# An antibody Fv against a glutaredoxin domain

A tyrosine within a Cys-Pro-Tyr-Cys motif is the landmark of this site on the target, a glutaredoxin domain-containing protein. Every structure and outcome here comes from computational prediction, not measurement.

Target sequence: MTVKVYSTPTCPYCKLAKEWLTQKGVKFQDINVAEDEAARDEMIEKSGQMGVPVIMIGEKIIVGFDLKALEEALKEAPEE

Starting Fv: VH: QVQLQESGPGLVKPSQTLSLTCSFSGFSISKKKDFFGWIRQPSGKGLEWLAYILYRNRKLYNPSLKSRLTISKDTSKNQVSLKITSVTAADTAVYFCARPYLVEETYWGQGTLVTVSS VL: DIQMTQSTSSLSASVGDRVTITCRASQRIIYFLAWYQQKPGKAVKLLIYYAEFLQSGVPSRFSGSGSGTDYTLTISSLQQEDFATYFCQQNFNRYWTFGQGTKLEIK

Structure prediction before any mutation:
Amino acid sequence: MTVKVYSTPTCPYCKLAKEWLTQKGVKFQDINVAEDEAARDEMIEKSGQMGVPVIMIGEKIIVGFDLKALEEALKEAPEE
Amino acid sequence: QVQLQESGPGLVKPSQTLSLTCSFSGFSISKKKDFFGWIRQPSGKGLEWLAYILYRNRKLYNPSLKSRLTISKDTSKNQVSLKITSVTAADTAVYFCARPYLVEETYWGQGTLVTVSS
Amino acid sequence: DIQMTQSTSSLSASVGDRVTITCRASQRIIYFLAWYQQKPGKAVKLLIYYAEFLQSGVPSRFSGSGSGTDYTLTISSLQQEDFATYFCQQNFNRYWTFGQGTKLEIK
Repeated sequence: MTVKVYSTPTCPYCKLAKEWLTQKGVKFQDINVAEDEAARDEMIEKSGQMGVPVIMIGEKIIVGFDLKALEEALKEAPEE
Repeated sequence: QVQLQESGPGLVKPSQTLSLTCSFSGFSISKKKDFFGWIRQPSGKGLEWLAYILYRNRKLYNPSLKSRLTISKDTSKNQVSLKITSVTAADTAVYFCARPYLVEETYWGQGTLVTVSS
Repeated sequence: DIQMTQSTSSLSASVGDRVTITCRASQRIIYFLAWYQQKPGKAVKLLIYYAEFLQSGVPSRFSGSGSGTDYTLTISSLQQEDFATYFCQQNFNRYWTFGQGTKLEIK
């Protein structure tokens, strides 16, 4: 299972999302879209919008720190 | 310092094409990652988005106006333009350009009034 | 489209009052909401982003709250320069939409 968090350093909901994933024991790649323009373009292409955080869990794309969507996505993720 | 300035005709007759230009200073618009948008406000009414240029020069138009709108950029002049065809009195508004980047770094121009009148 | 509704188009208040302006989204927008201030002849000014965070340079008397579909802008002690029109805007998707505005007038 691959988890990516597209974030910026100044985004408070990005911090909350990363803390929540850490508390759940989920490892993730933290991608700073303020400094990585290619990653920002990828985020916009995949999510259809320009805001952060965007959280990718496997093939699922979750816009914002949406706890309900995050919990559903973690339930459906395959075991490694 | 990033600044945006709208320029328009002031007065346009019904059925004609309204052309607007946004000039940018403080950065170059040549990059495909740059985002630009047009928003308008009829007198005493709310704001209505019209068109955006997104990453890789992808264009997005308000569906209610899509057939009448054309957004473009001219990198040699550092400008973004909007055309609205077949204007009516309903197109009378203050027109704003904007540079959305990240939500907290969105810049707006001061707006330019366009009146559609015979 | 996500419709943004500001149920009050005009609100009268006095300097020093606590003022609350509301905005409702037609679906959940997960705090992807901004508040703007607009004065005649002036550029539109961002006040609040992500529903609750104050933009740099905005006075602390402004605050935002809400989640899901219901959002509020609060001015804790109204100042003379705060008489303006206030708009909410969703940025949950690429089809940004705005509330119709609430004009705050001197009582």

H: and L: mark the binder's heavy and light chains, and unprefixed residues belong to the target. Numbering is sequential along each chain. Each mutant is built from and compared with the incumbent, the best design so far.

## Around Tyr13 and across to the heavy chain

Problem: What comes of combining phenylalanine in place of H:Tyr101 and glycine in place of H:Leu102 (CDR-H3), asparagine in place of L:Tyr31 (CDR-L1) and arginine in place of L:Phe53 (CDR-L2)?

Solution: The mutant badly underperforms in silico and cannot be placed reliably on the target. It removes two rings that lay against Tyr13 and the hydroxyl of H:Tyr101, a hydrogen-bond partner of Arg40, but no single loss can be blamed.

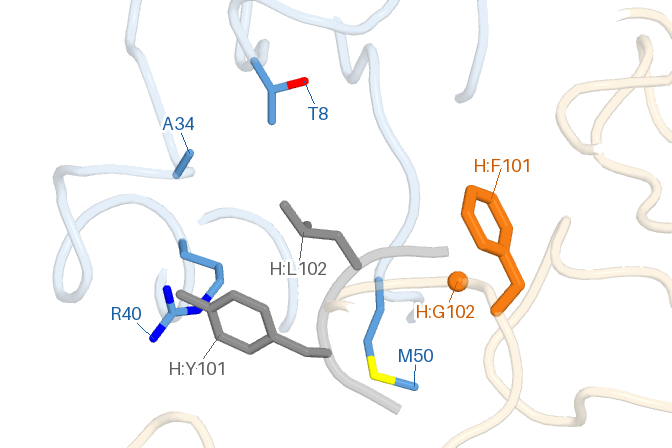
Phenylalanine in place of H:Tyr101 and glycine in place of H:Leu102, overlaid on the earlier pose near Thr8, Ala34, Arg40 and Met50 (old side chains gray, new orange, target blue). In every panel, a dashed line is a polar contact in that particular model; only those that persist from model to model count as bonds in the text.

Problem: How does histidine in place of L:Tyr31 fare?

Solution: It far outperforms the start in silico and becomes the incumbent. Histidine keeps the Tyr13 packing and the hydrogen bond to Phe65's backbone, and also rests against Phe65, suggesting that the smaller ring fits better. Elsewhere, packing on Pro12 and Met50 grows, while heavy-chain links to Glu45 and Arg40 drop away.

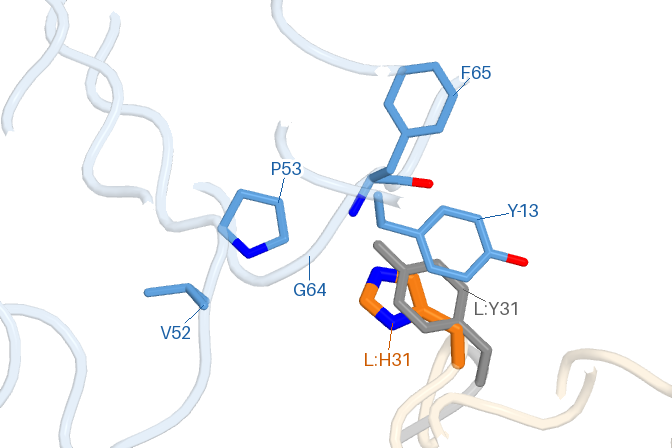
Histidine in place of L:Tyr31, with Tyr13, Gly64 and Phe65.

Problem: What about tyrosine in place of L:Glu52, in CDR-L2?

Solution: This underperforms in silico. A hydrogen bond to Tyr13 gives way to packing on it, apparently a poor trade.

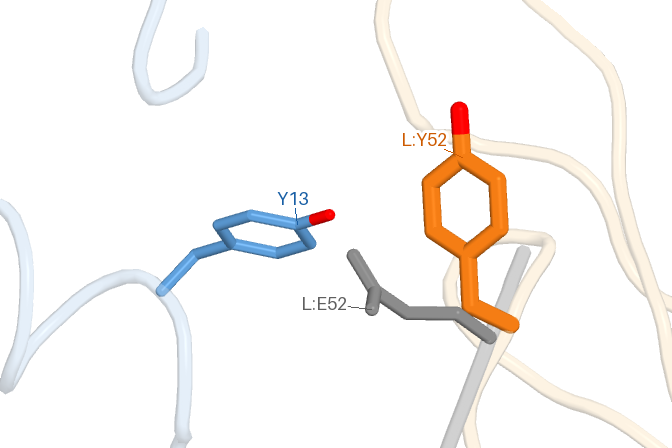
Tyrosine in place of L:Glu52, beside Tyr13.

Problem: What follows from arginine in place of H:Tyr55 (CDR-H2) with tyrosine in place of L:His31?

Solution: The pair underperforms heavily in silico. Arginine forms salt bridges with Glu37 and Asp41 but leaves Ile44, and H:Arg99 comes near the like-charged Arg40. Tyrosine gives up the Phe65 packing, and reversing that earlier gain probably explains much of the drop.

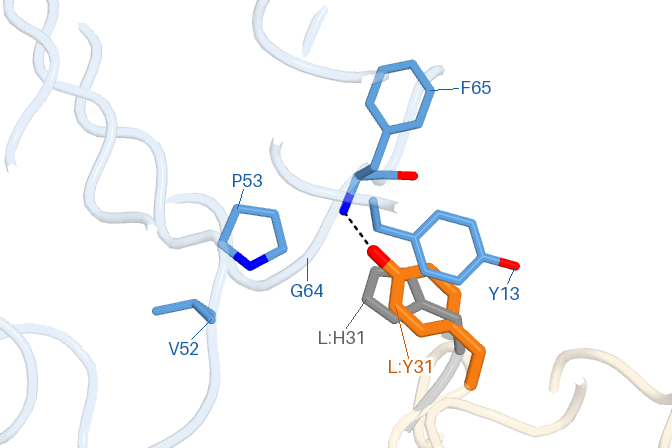
Tyrosine in place of L:His31, with Tyr13, Gly64 and Phe65.

## Met50 and the helix bearing Arg40

Problem: What happens with tyrosine in place of H:Phe35 (CDR-H1), phenylalanine in place of H:Arg56 (CDR-H2), valine in place of H:Leu102 and leucine in place of L:Phe53?

Solution: In silico, the mutant underperforms. H:Tyr35 and H:Val102 both touch Met50, but H:Phe56 replaces a salt bridge to Asp41 with mere packing, and L:Leu53 reaches Pro12 without Tyr13. Either loss could matter.

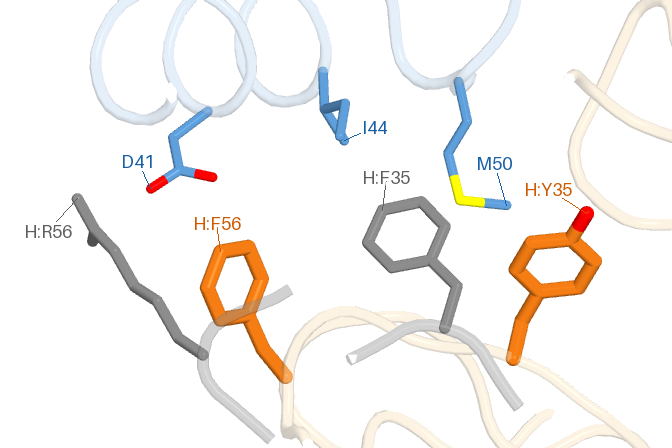
Tyrosine in place of H:Phe35 and phenylalanine in place of H:Arg56, with Asp41, Ile44 and Met50.

Problem: What does serine in place of H:Tyr101 do?

Solution: It roughly ties in silico, so the incumbent stays. Neither side chain makes lasting contact with the target in this pose.

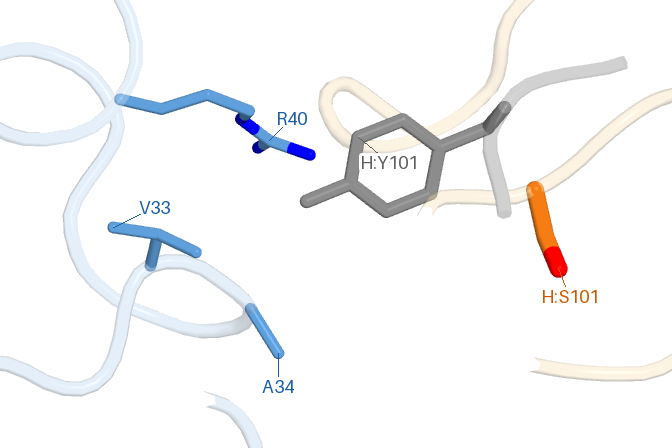
Serine in place of H:Tyr101, with Val33, Ala34 and Arg40.

Problem: And tyrosine in place of H:Lys32, in CDR-H1?

Solution: The computed result is about level, and lysine remains. It only grazes Glu37, and tyrosine finds no steady partner.

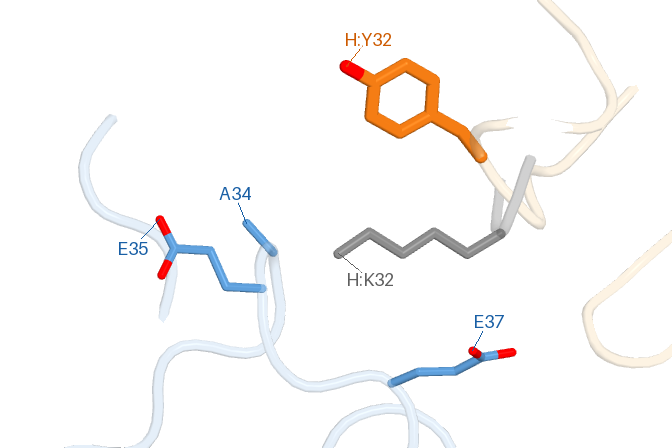
Tyrosine in place of H:Lys32, with Ala34, Glu35 and Glu37.

Problem: How does serine in place of H:Tyr55 compare?

Solution: It about matches the incumbent in silico and is not kept. Packing on Asp41 and Ile44 goes, perhaps offset by a hydrogen bond to Asp41 and contact with Glu37.

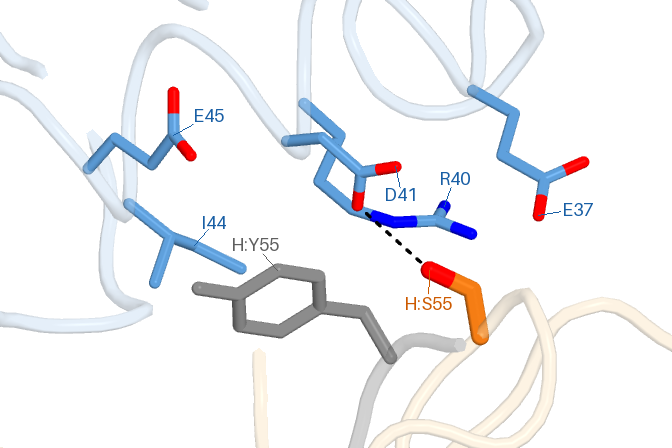
Serine in place of H:Tyr55, with Glu37, Asp41 and Ile44.

Problem: What is the effect of proline in place of H:Tyr101?

Solution: Little changes in silico, and tyrosine stays. Proline likewise has no steady target contact, and the loop seems to tolerate its rigidity.

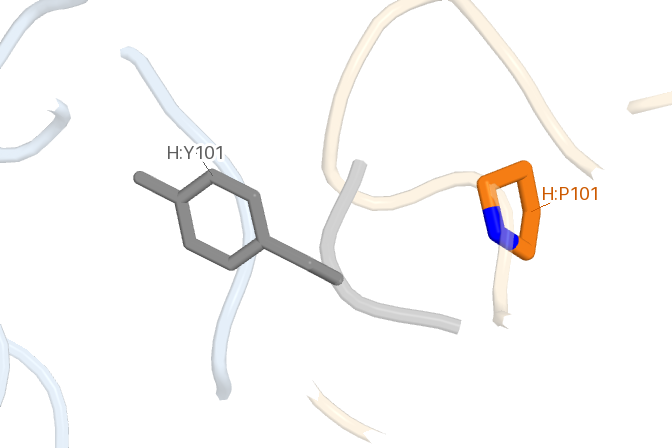
Proline in place of H:Tyr101, with the old binder overlaid on the new pose.

## The patch around Gly51 and Val63

Problem: What results from aspartate in place of L:Phe32, in CDR-L1?

Solution: It underperforms by a wide margin in silico, leaving no trustworthy pose. The ring covered Gly51, Val52, Val63 and Gly64, a patch probably ill suited to a short, charged side chain.

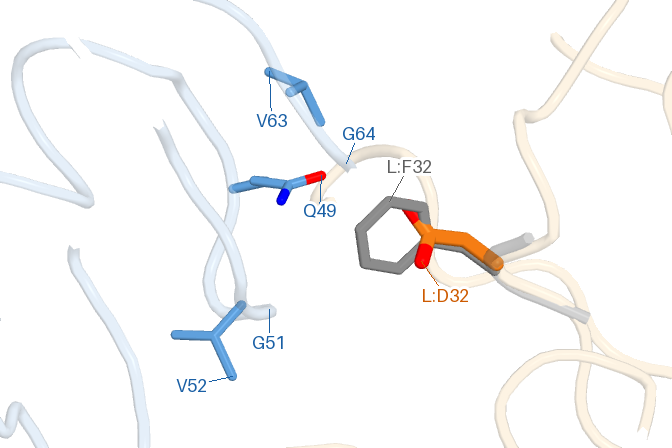
Aspartate in place of L:Phe32, with Gly51, Val52, Val63 and Gly64.

Problem: What about valine in place of L:Phe32 with glutamate in place of L:Phe92 (CDR-L3)?

Solution: This mutant also falls far short in silico, its placement uncertain. Both rings lay against Val63. Valine may be too small, the charge unwelcome, or both.

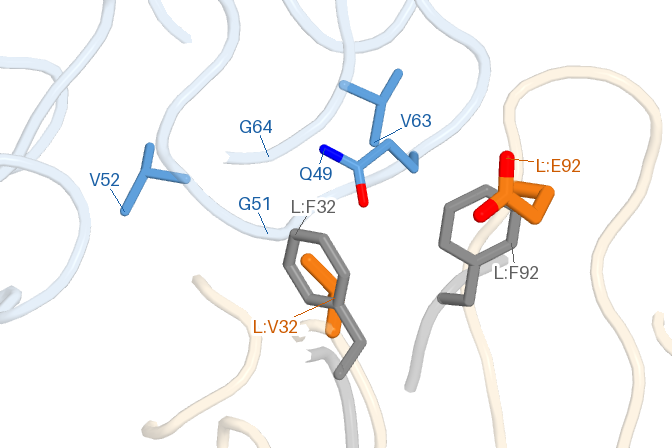
Valine in place of L:Phe32 and glutamate in place of L:Phe92, with Gly51, Val63 and Gly64.

## Asp41 and the Met50 loop

Problem: How do serine in place of H:Lys32, valine in place of neighbouring H:Lys33, histidine in place of H:Tyr55 and phenylalanine in place of H:Leu102 fare together?

Solution: They outperform the incumbent in silico, and all are carried forward. Two lysines that only brushed Glu37 give way to residues without steady contacts. Histidine retains packing on Asp41 and Ile44 while adding a hydrogen bond to Asp41, and phenylalanine settles against Met50, which leucine scarcely reached. Both gains are plausible causes, but neither is isolated.

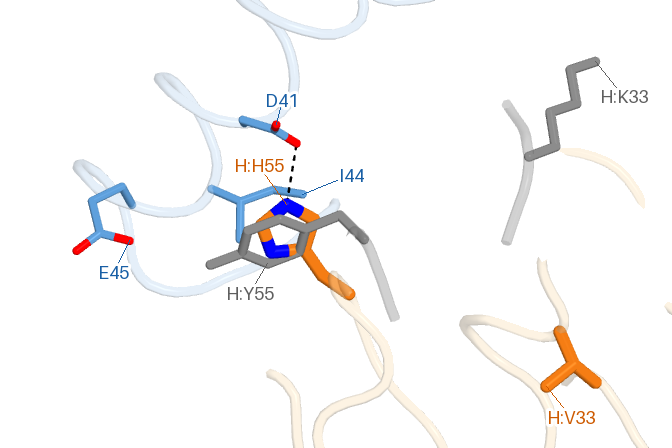
Histidine in place of H:Tyr55 and valine in place of H:Lys33, with Asp41, Ile44 and Glu45.

Problem: What comes of leucine in place of H:Pro100 (CDR-H3) and leucine in place of L:Arg94 (CDR-L3)?

Solution: Outperforming in silico, this mutant becomes the incumbent. L:Leu94 lies along Gly48, Gln49 and Met50, where arginine touched only Met50. H:Leu100, like proline, has no steady contact but might reshape its loop, so credit is uncertain. The heavy chain's contacts do shift: H:Tyr52 gains Met50, H:Phe102 leaves it, and H:Val33 meets Arg40.

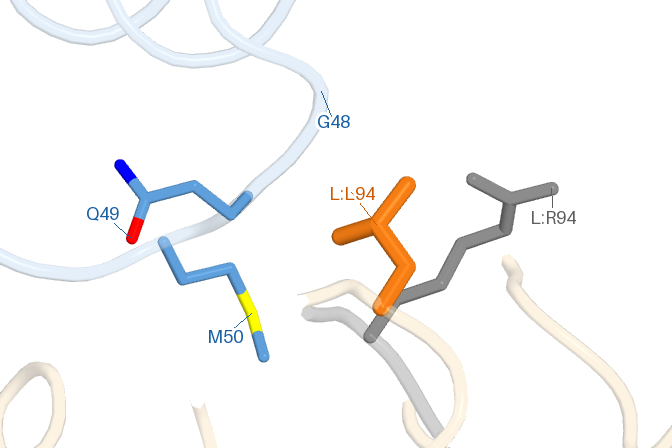
Leucine in place of L:Arg94, with Gly48, Gln49 and Met50.

## From the Arg40 helix back to the cysteine motif

Problem: What happens with lysine in place of H:Ser32, tyrosine in place of H:His55, isoleucine in place of H:Glu104 (CDR-H3) and arginine in place of L:Glu52?

Solution: The combination underperforms in silico. Lysine gains contacts with Glu37 and Arg40, and arginine preserves the hydrogen bond to Tyr13. However, tyrosine loses the hydrogen bond to Asp41, and isoleucine, though still touching Cys11, loses those to Thr8 and Thr10. These polar losses may outweigh the gains.

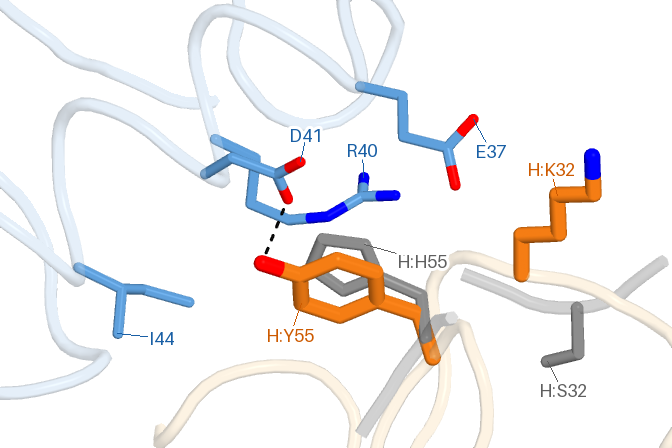
Tyrosine in place of H:His55 and lysine in place of H:Ser32, with Glu37, Arg40 and Asp41.

Problem: What about alanine in place of H:Tyr52 (CDR-H2), glutamine in place of H:Phe102, tyrosine in place of L:Glu52 and serine in place of L:Phe53?

Solution: In silico it underperforms severely. Alanine loses Met50, glutamine keeps only Ala34 from a patch including Thr8, Val33 and Arg40, and serine leaves Tyr13 and hardly reaches Pro12. Losing this aromatic packing probably compounds the cost of L:Tyr52, already unfavorable alone.

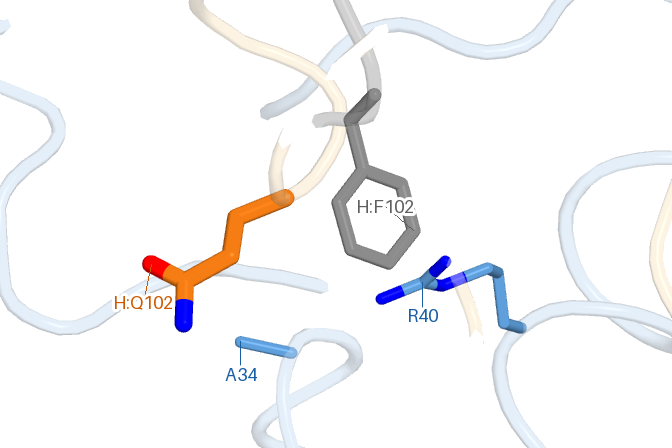
Glutamine in place of H:Phe102, with Ala34 and Arg40, the old binder overlaid on the new pose.

Problem: How do isoleucine in place of L:His31 and leucine in place of L:Trp96 (CDR-L3) compare?

Solution: They underperform in silico. Leucine still touches Met50, as tryptophan did. Isoleucine keeps Tyr13 but loses both packing and hydrogen bonding with Phe65, making it the likelier, though unproven, cause.

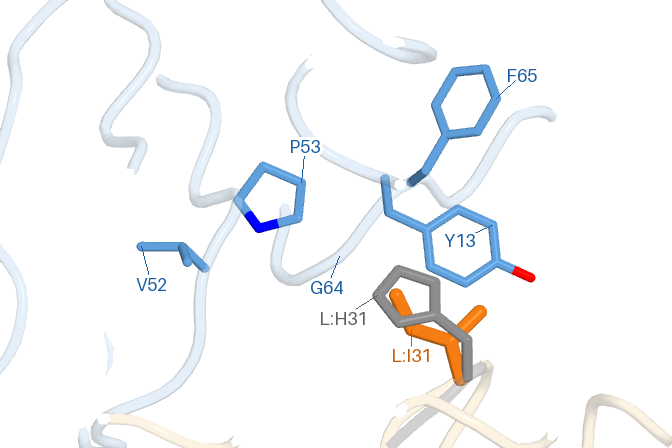
Isoleucine in place of L:His31, with Tyr13, Gly64 and Phe65.

## The whole interface

The best design carries H:Ser32, H:Val33, H:His55, H:Leu100, H:Phe102, L:His31 and L:Leu94. It far outperforms the start in silico, with a confidently predicted interface.

Final Fv: VH: QVQLQESGPGLVKPSQTLSLTCSFSGFSISKSVDFFGWIRQPSGKGLEWLAYILHRNRKLYNPSLKSRLTISKDTSKNQVSLKITSVTAADTAVYFCARLYFVEETYWGQGTLVTVSS VL: DIQMTQSTSSLSASVGDRVTITCRASQRIIHFLAWYQQKPGKAVKLLIYYAEFLQSGVPSRFSGSGSGTDYTLTISSLQQEDFATYFCQQNFNLYWTFGQGTKLEIK

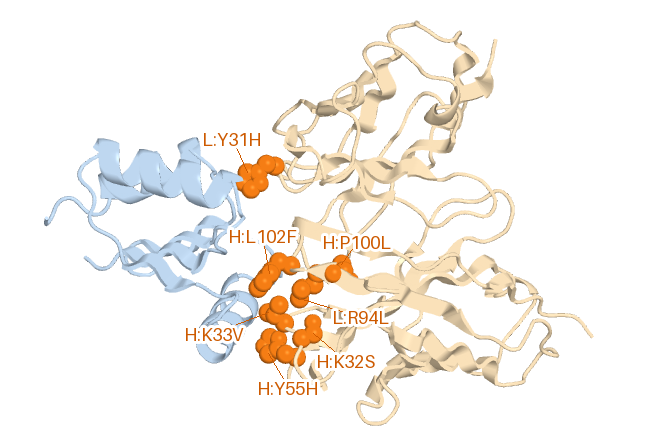
The final complex, target pale blue and binder pale orange, with side chains that differ from the start as orange spheres.

On the light chain, the predictions favor histidine at L:31, against Tyr13 and hydrogen-bonded to Phe65's backbone, and glutamate over tyrosine at L:52. They also favor an aromatic ring at L:32 over the glycine and valine patch. Evidence from combined substitutions supports rings at L:53 and L:92, and leucine at L:94 along the Met50 loop.

On the heavy chain, again judging from combinations, they favor phenylalanine at H:102, a hydrogen-bond donor at H:55 and arginine at H:56 facing Glu37 and Asp41, and glutamate at H:104 for Thr8 and Thr10. H:101 tolerates very different side chains. The predictions argue against putting an acidic residue on the Val63 patch, stripping rings from around Tyr13, or trading established polar contacts for packing alone.